# Refining a nanobody against a TfoX/Sxy family regulator

The surface covered by the nanobody ran across the target's strands and loops and onto a helix near the end of its chain. It offered exposed phenylalanines, tyrosines and valines, along with several arginines and other polar residues. The target was a transcriptional regulator of competence genes of the TfoX/Sxy family, from Pseudomonadota, or possibly one domain of it.

Target sequence: MSVVSARELALDFAERIKTLGAISVSRFFGGAGLVVAGVQFGFVMKGSLYLRVNDKTRPNFEALGAAPFTYAGRTDKVTVATYYEAPCDVVDDPDELGRWANEAHCAALAARQRSRSAKRG

Starting nanobody, 112 residues: EVQLVESGGGLVQAGGSLRLSCVASGITVRTAHLAWYRQPPGNERDWVATILKDVPIYADSVKGRFTVSRDNAKNTLYLQMNSLEPEDTATYYCWDLHNQIWGQGTLVTVSS

Predicted structure:
Amino acid sequence: MSVVSARELALDFAERIKTLGAISVSRFFGGAGLVVAGVQFGFVMKGSLYLRVNDKTRPNFEALGAAPFTYAGRTDKVTVATYYEAPCDVVDDPDELGRWANEAHCAALAARQRSRSAKRG
Amino acid sequence: EVQLVESGGGLVQAGGSLRLSCVASGITVRTAHLAWYRQPPGNERDWVATILKDVPIYADSVKGRFTVSRDNAKNTLYLQMNSLEPEDTATYYCWDLHNQIWGQGTLVTVSS
Repeated sequence: MSVVSARELALDFAERIKTLGAISVSRFFGGAGLVVAGVQFGFVMKGSLYLRVNDKTRPNFEALGAAPFTYAGRTDKVTVATYYEAPCDVVDDPDELGRWANEAHCAALAARQRSRSAKRG
Repeated sequence: EVQLVESGGGLVQAGGSLRLSCVASGITVRTAHLAWYRQPPGNERDWVATILKDVPIYADSVKGRFTVSRDNAKNTLYLQMNSLEPEDTATYYCWDLHNQIWGQGTLVTVSS
């Protein structure tokens, strides 16, 4: 039985996203991560693309009905509020996909930069 | 500042065992989303295992041989590696999803 793997779908997205240069695909959490220069800006899980968000961009996802990534914990559902499913209208539009992916990369990079320099602040 | 420091790597014979440690600072291991990755020589980093609260998840290639756990009092994530194979030779990294921070890595070499 042939099933489109998370890796195959992530490679397809990496080809379609033109705004970020070379995108690496790596295994991630039972799916596939999308990485630029060591920063994971998104991932594919169960056939869906998830993109990194911050407080500025999250409302745009929610306005289109997108939800954060969730998984079943031992006793309850766990929400990963920093990654949201990319809306279908975004995924189907190459220009929007590129723009939203670029914002996701900026959000992920800012999170790493903030974590490295928290005491300088 | 968030830091992750791996240790416990070394040279081991095939079939042997090692336990890796990832000591965290600037984050709390109990609530963090942490993962182990490895980078074999000449290859890209590849995911090994994640612990989600108290629920571990493993790549198929290591399932049944590796165990991830944590000690919240020591703020440390562990990777117990049993039945090691030469294909497990790699630099092993700890990674934090939220902050996008990697440790420096610890080298594991498995000889035949």

All structures and binding outcomes here were computed, and experiments might show something different. Residues are numbered sequentially along each chain, without an antibody numbering scheme.

In the starting model, the binder's CDR1 and CDR2 lay against target F29, Y71, V78 and V80. CDR3 reached from target F28, Q40 and Y83 to R112 and S115 on the helix, while framework residues met target R27. Each step was made on the running best, initially this starting design, and compared with it.

## Step 1: D54G/N99H

After D54G/N99H, the binder was predicted to bind more loosely. D54 in CDR2 had only grazed target R74, while N99 in CDR3 had hydrogen-bonded to target S115. The variant could not be placed reliably on the target, so its contacts were unknown. Glycine may have loosened CDR2, or histidine may have fitted poorly against the helix, but their effects could not be separated. Neither was kept.

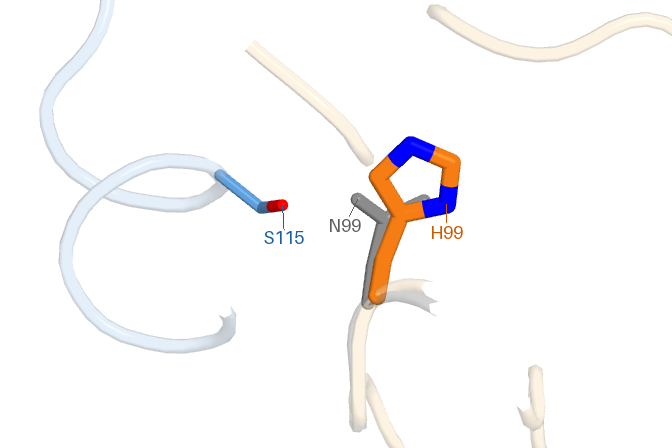
N99H beside target S115, with the old side chain in gray, the new one in orange and the target in blue. In every panel, a dashed line is a polar contact in that particular model; some don't hold up in repeat predictions, and the text doesn't count them.

## Step 2: H33I

With H33I, the binder was expected to hold the target more avidly. In CDR1, histidine had hydrogen-bonded to target Y71 and rested against target V80. Isoleucine gave up the bond and kept the V80 contact. Elsewhere, binder L52 gained contact with target V78, binder I57 met target Y71, and binder H98 formed a hydrogen bond to target T82. A nonpolar side chain apparently suited this greasy patch better than a polar ring, and H33I entered the running best.

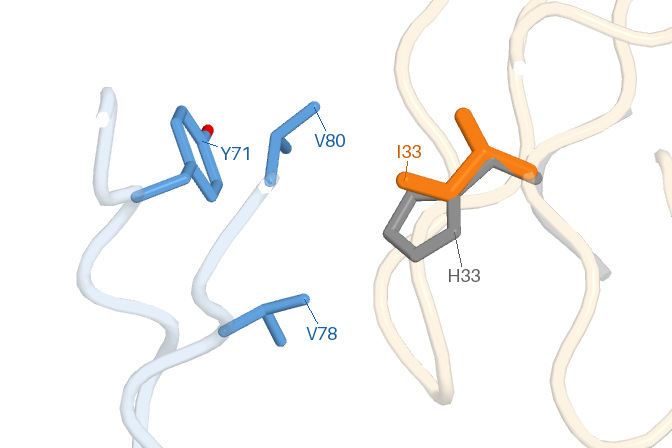
H33I with target Y71, V78 and V80.

## Step 3: N99Q

Predicted affinity after N99Q stood below that of the running best. Both amides lay against target S115 and hydrogen-bonded to it, so the contacts did not explain the drop. Glutamine has an extra rotatable bond, which may have made the same interaction costlier to hold in place. The binder kept N99.

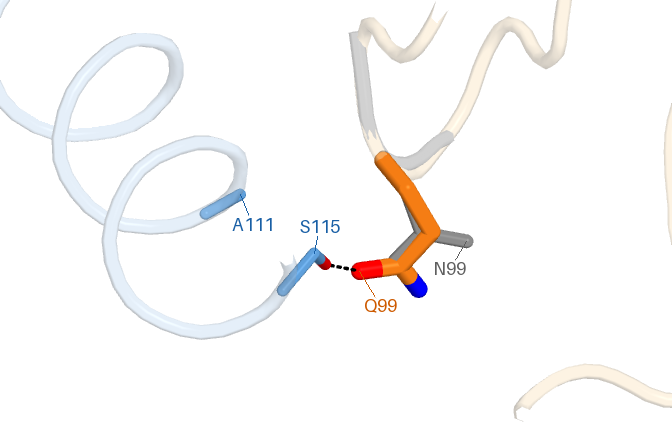
N99Q with target A111 and S115.

## Step 4: V55Y/L97V

When V55Y/L97V was tried, modelled binding dropped. V55 in CDR2 had touched target Y71. L97 in CDR3 had nestled against target F28 and Y83, with its backbone hydrogen-bonded to target R52. No dependable structure of the new complex emerged. Tyrosine might have crowded the target surface, and the shorter valine might have fallen short of the aromatic rings, but either explanation remained a guess. The pair was discarded.

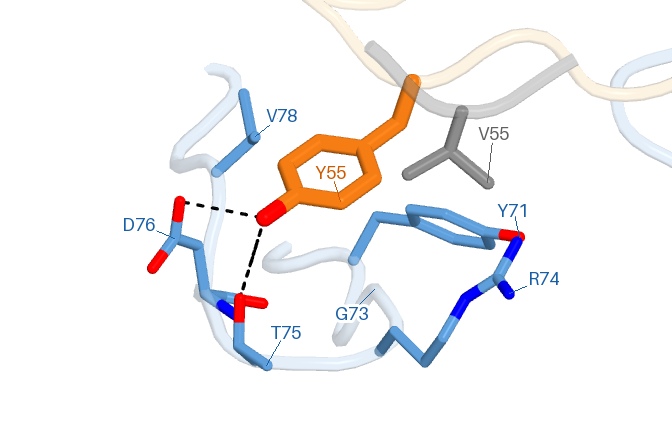
V55Y with target Y71, G73, R74, T75, D76 and V78.

## Step 5: H98N

As the model saw it, H98N was a gain for binding. Like the histidine before it, this CDR3 asparagine touched target T82, hydrogen-bonded to it, and bonded through its backbone to target R52. The unchanged contacts left the gain unexplained, although a compact amide may have made them with less strain. H98N was carried forward with H33I.

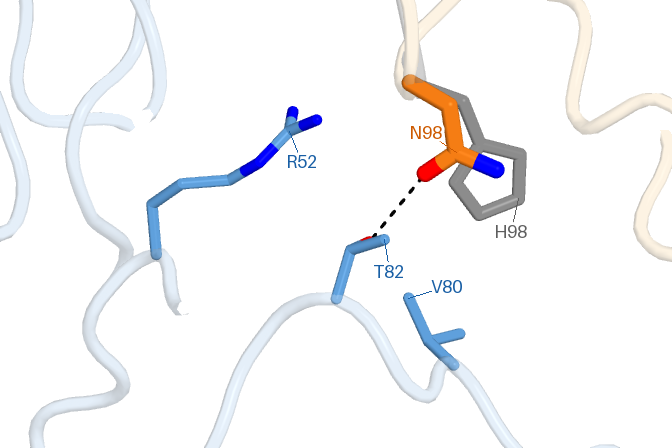
H98N with target R52, V80 and T82.

## Step 6: Q100N

Q100N was evaluated for its effect on binding, and the prediction was neutral. Glutamine in CDR3 had lain against target V39, Q40 and R112, hydrogen-bonding to the target's Q40 backbone and to its Y83. The shorter asparagine kept all but the Y83 bond. Binder L97 also lost its backbone bond to target R52, while binder I101 gained contact with target R112. The lost bonds seemed dispensable or compensated for, and the running best retained Q100.

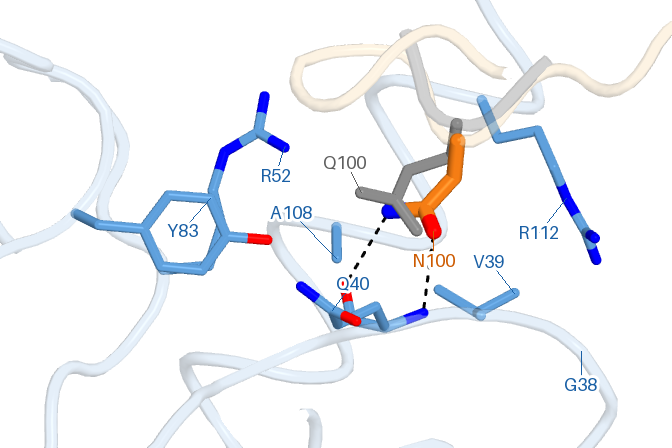
Q100N with target V39, Q40, R52, Y83 and R112.

## Step 7: L52V

After L52V, the binder was predicted to bind far more loosely. Leucine in CDR2 had spanned target F29 and Y71, whereas valine touched target Y71 and V78 and no longer reached F29. In CDR3, L97 lost its bond to target R52 and Q100 lost contact with target V39. The shorter, branched side chain probably left a gap beside the phenylalanine ring. L52 stayed.

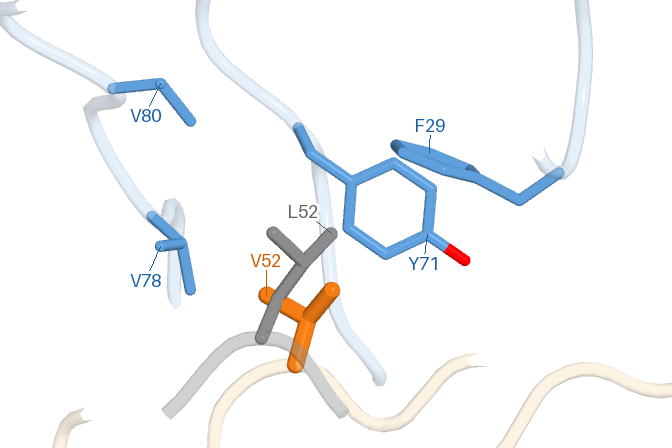
L52V with target F29, Y71, V78 and V80.

## Step 8: L97F

With L97F, the binder was expected to hold the target much less avidly. Phenylalanine kept leucine's contacts with target F28 and Y83 and also reached target F43 and V80. However, its backbone bond to target R52 disappeared and binder Q100 parted from target V39, although binder D54 gained a backbone bond to target R74.

Losing the R52 bond had been tolerated in step 6, so a likelier cause was that the rigid ring wedged CDR3 out of position. Touching more of the target did not amount to fitting it better, and leucine was retained.

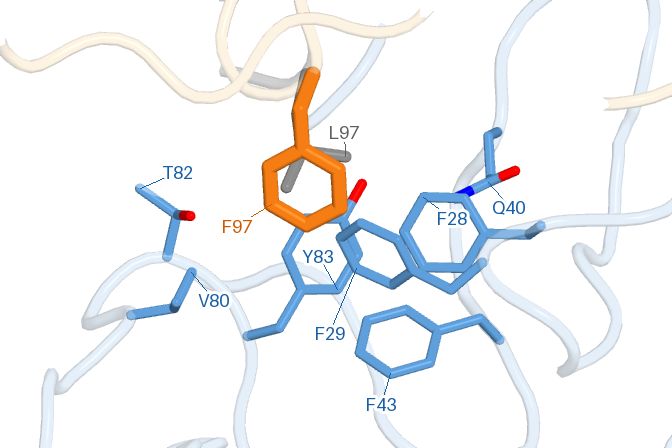
L97F with target F28, F43, V80 and Y83.

## Step 9: I57T

Computed affinity after I57T stood below that of the running best. Isoleucine in CDR2 had pressed against target F29 and Y71, while threonine only brushed them. Threonine is smaller and carries a hydroxyl, so it presumably offered these rings too little nonpolar surface. The replacement was dropped.

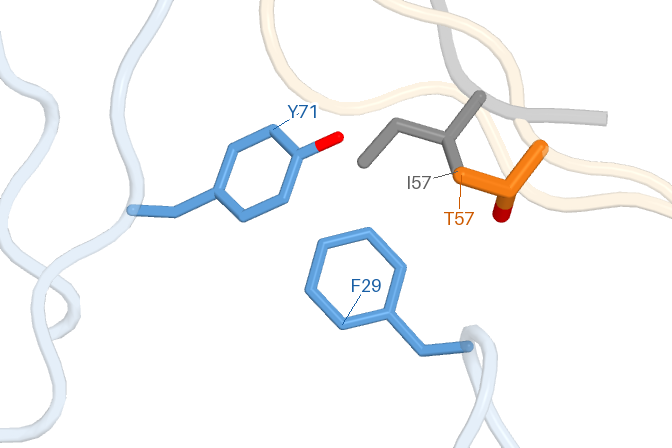
I57T with target F29 and Y71.

## Step 10: A59D

When A59D was tried, modelled binding rose. Alanine at this CDR2 position had scarcely reached target R27, but aspartate formed a salt bridge with it. The binder's framework also engaged that arginine more closely, with D46 settling against it and W47 adding a backbone hydrogen bond. An acid placed within reach of a positive charge plausibly turned a nearly idle position into a useful one. A59D joined H33I and H98N in the running best.

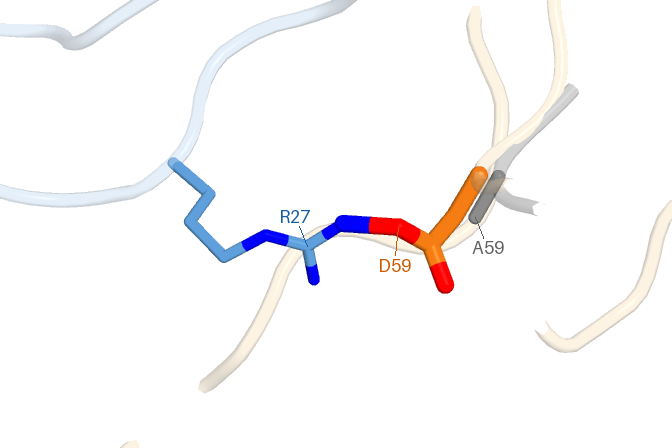
A59D with target R27.

## Step 11: W95Y

In the model's view, W95Y was a large loss for binding. Tryptophan in CDR3 had covered target F28 and Q40, whereas tyrosine made only glancing contact with Q40. The backbone bonds from binder W47 to target R27 and from binder L97 to target R52 were lost, though W47 gained contact with target G30. Being aromatic was apparently not enough at a site that called for the breadth of an indole ring. W95 remained.

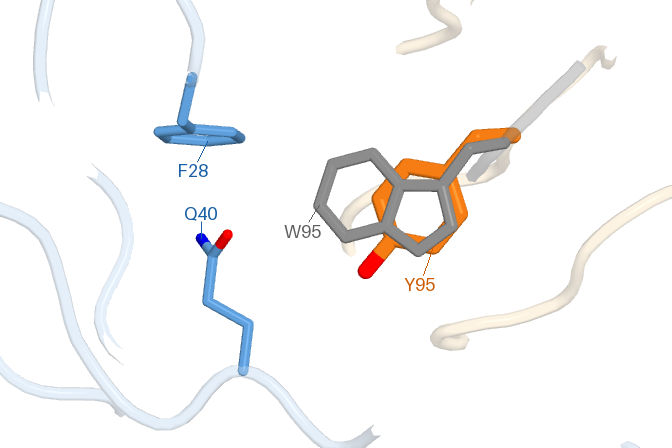
W95Y with target F28 and Q40.

## Step 12: V55I/L97G

V55I/L97G was evaluated, and the binding prediction was strongly unfavorable. Binder V55 had rested on target Y71 and G73, and binder L97 on target F28 and Y83. The variant's position on the target was too uncertain to assign new contacts. Glycine removes the leucine side chain and frees the backbone, making it the more natural suspect, but neither replacement was tested alone. Both were set aside.

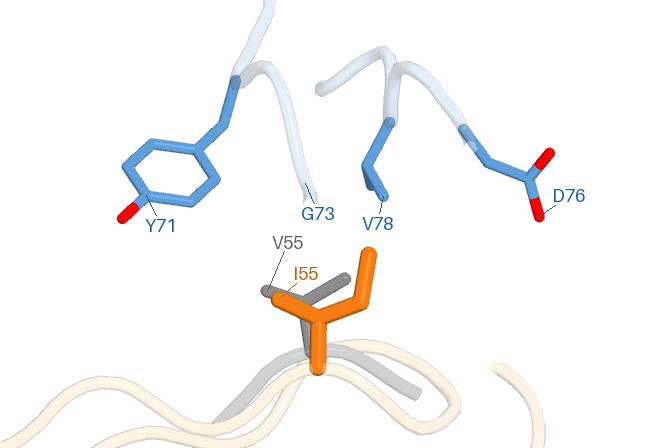
V55I, with the variant laid onto the earlier design's pose, beside target Y71, G73, D76 and V78.

## Step 13: P56L/I57V

After P56L/I57V, the binder was predicted to bind more tightly. Position 56 in CDR2 made no lasting contact with the target as either proline or leucine. Valine at 57 kept isoleucine's contact with target F29 but gave up target Y71. Binder D46 also eased away from target R27, and binder V55 from target G73.

These losses did not account for the gain. Removing proline may have let the backbone relax, while valine, unlike the earlier threonine, preserved nonpolar contact with target F29. The credit belonged to the pair, and both were carried forward.

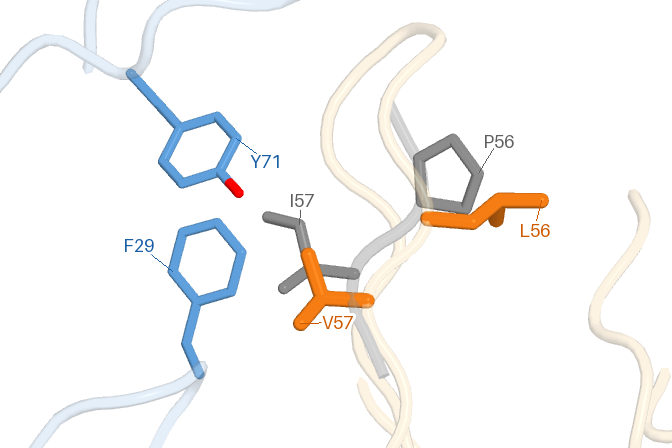
P56L/I57V with target F29 and Y71.

## Step 14: L52M/N98Y

With L52M/N98Y, the binder was expected to bind far less avidly. Methionine retained leucine's contacts with target F29, Y71 and V78. Tyrosine kept the backbone bond to target R52 and still touched target T82, but no longer hydrogen-bonded to it. Binder I101 gained contact with target R112. The missing bond, tyrosine's bulk or methionine's flexibility could each have contributed, and neither replacement was adopted.

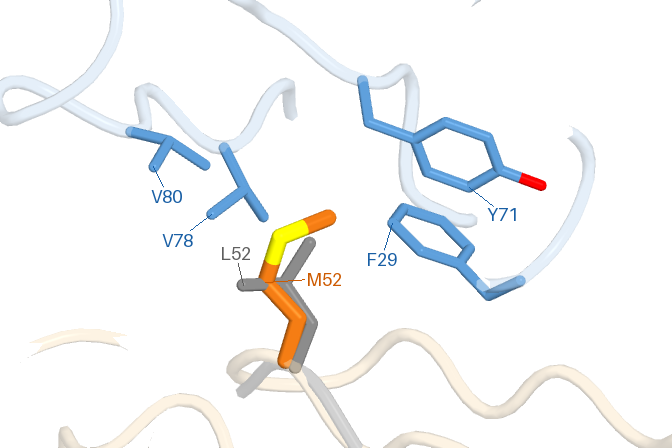
L52M with target F29, Y71, V78 and V80.

## Step 15: G26S

Predicted affinity after G26S stood level with that of the running best. Neither glycine nor serine at this CDR1 position touched the target consistently, so the added hydroxyl probably had little to act on. The binder kept G26.

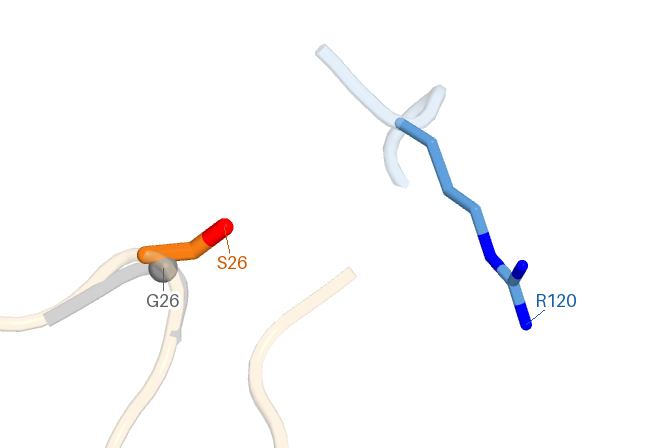
G26S with target R120.

## Step 16: Q100D

When Q100D was tried, modelled binding fell sharply. Aspartate formed a salt bridge and a backbone hydrogen bond with target R112, but abandoned glutamine's contacts with target V39, Q40 and Y83. Binder W95 also lost target Q40, and binder Y37 lost its bond to the backbone of target R27, even as binder D46 regained close contact with that arginine.

Asparagine, almost the same size, had been tolerated here, which pointed to charge rather than length. The acid may have been drawn toward the target's helix at the expense of its strand. Q100 was retained.

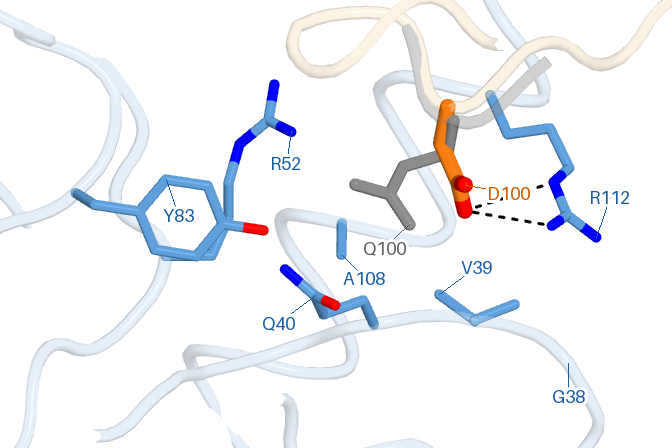
Q100D with target V39, Q40, Y83 and R112.

## Step 17: L52S

By the model's reckoning, L52S was a large loss for binding. Serine touched target Y71 and hydrogen-bonded to it, but surrendered leucine's contacts with target F29 and V78. Binder D46 lost its salt bridge to target R27, binder K53 left target V78, and binder N98 no longer sat closely against target T82. As with valine, the smaller residue probably left this hydrophobic patch underfilled. Leucine stayed.

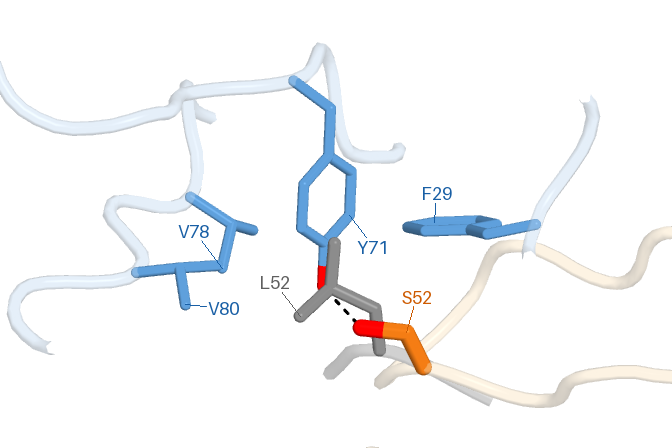
L52S with target F29, Y71, V78 and V80.

## Step 18: I33F

I33F was evaluated for its effect on binding, and the prediction was favorable. Isoleucine had touched only target V80, while phenylalanine extended to target F28 and F29 as well. Binder W47 gained contact with target F28, and binder L52 gave up target F29. The new ring appeared to join the target's aromatic cluster and take over part of leucine's role. I33F was kept.

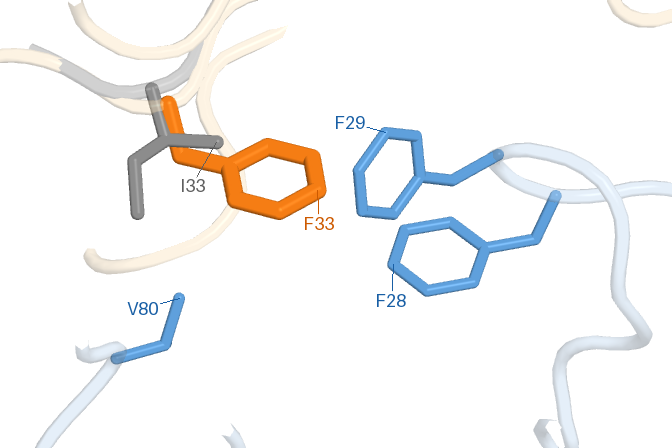
I33F with target F28, F29 and V80.

## The resulting design: H33F/P56L/I57V/A59D/H98N

The best design overall carried H33F, reached by way of isoleucine, together with P56L, I57V, A59D and H98N. It was predicted to bind far better than the starting nanobody, and its interface was modelled with confidence.

Final sequence: EVQLVESGGGLVQAGGSLRLSCVASGITVRTAFLAWYRQPPGNERDWVATILKDVLVYDDSVKGRFTVSRDNAKNTLYLQMNSLEPEDTATYYCWDLNNQIWGQGTLVTVSS

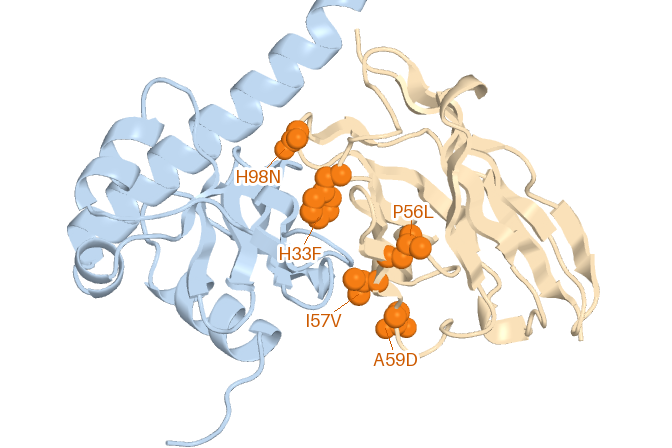
The whole final complex, with the target in pale blue, the binder in pale orange and the side chains that differ from the start as orange spheres.

## What this target wanted from a binder

The predictions favored well-fitted nonpolar side chains over target F28, F29, Y71, V78 and V80. On the binder, that meant phenylalanine at 33, leucine at 52 and 97, tryptophan at 95, and a hydrophobic residue at 57, where valine did well in combination with L56. Size preferences were local: phenylalanine helped predicted binding at 33 and badly hurt it at 97.

At the polar sites, the predictions favored aspartate at binder position 59, joining binder D46 at target R27. In CDR3 they favored neutral amides: N98 at target T82, N99 at target S115, and glutamine or asparagine at 100 against the backbone of target Q40.

They argued against shrinking binder positions 52 or 95, making 57 polar, lengthening 99 or putting an acid at 100. Shortening 97 also looked risky, though it was tried only alongside other replacements. A new salt bridge was favored where it added to the existing interface, but new polar bonds did not make up for lost contact with the target's strands and aromatic rings.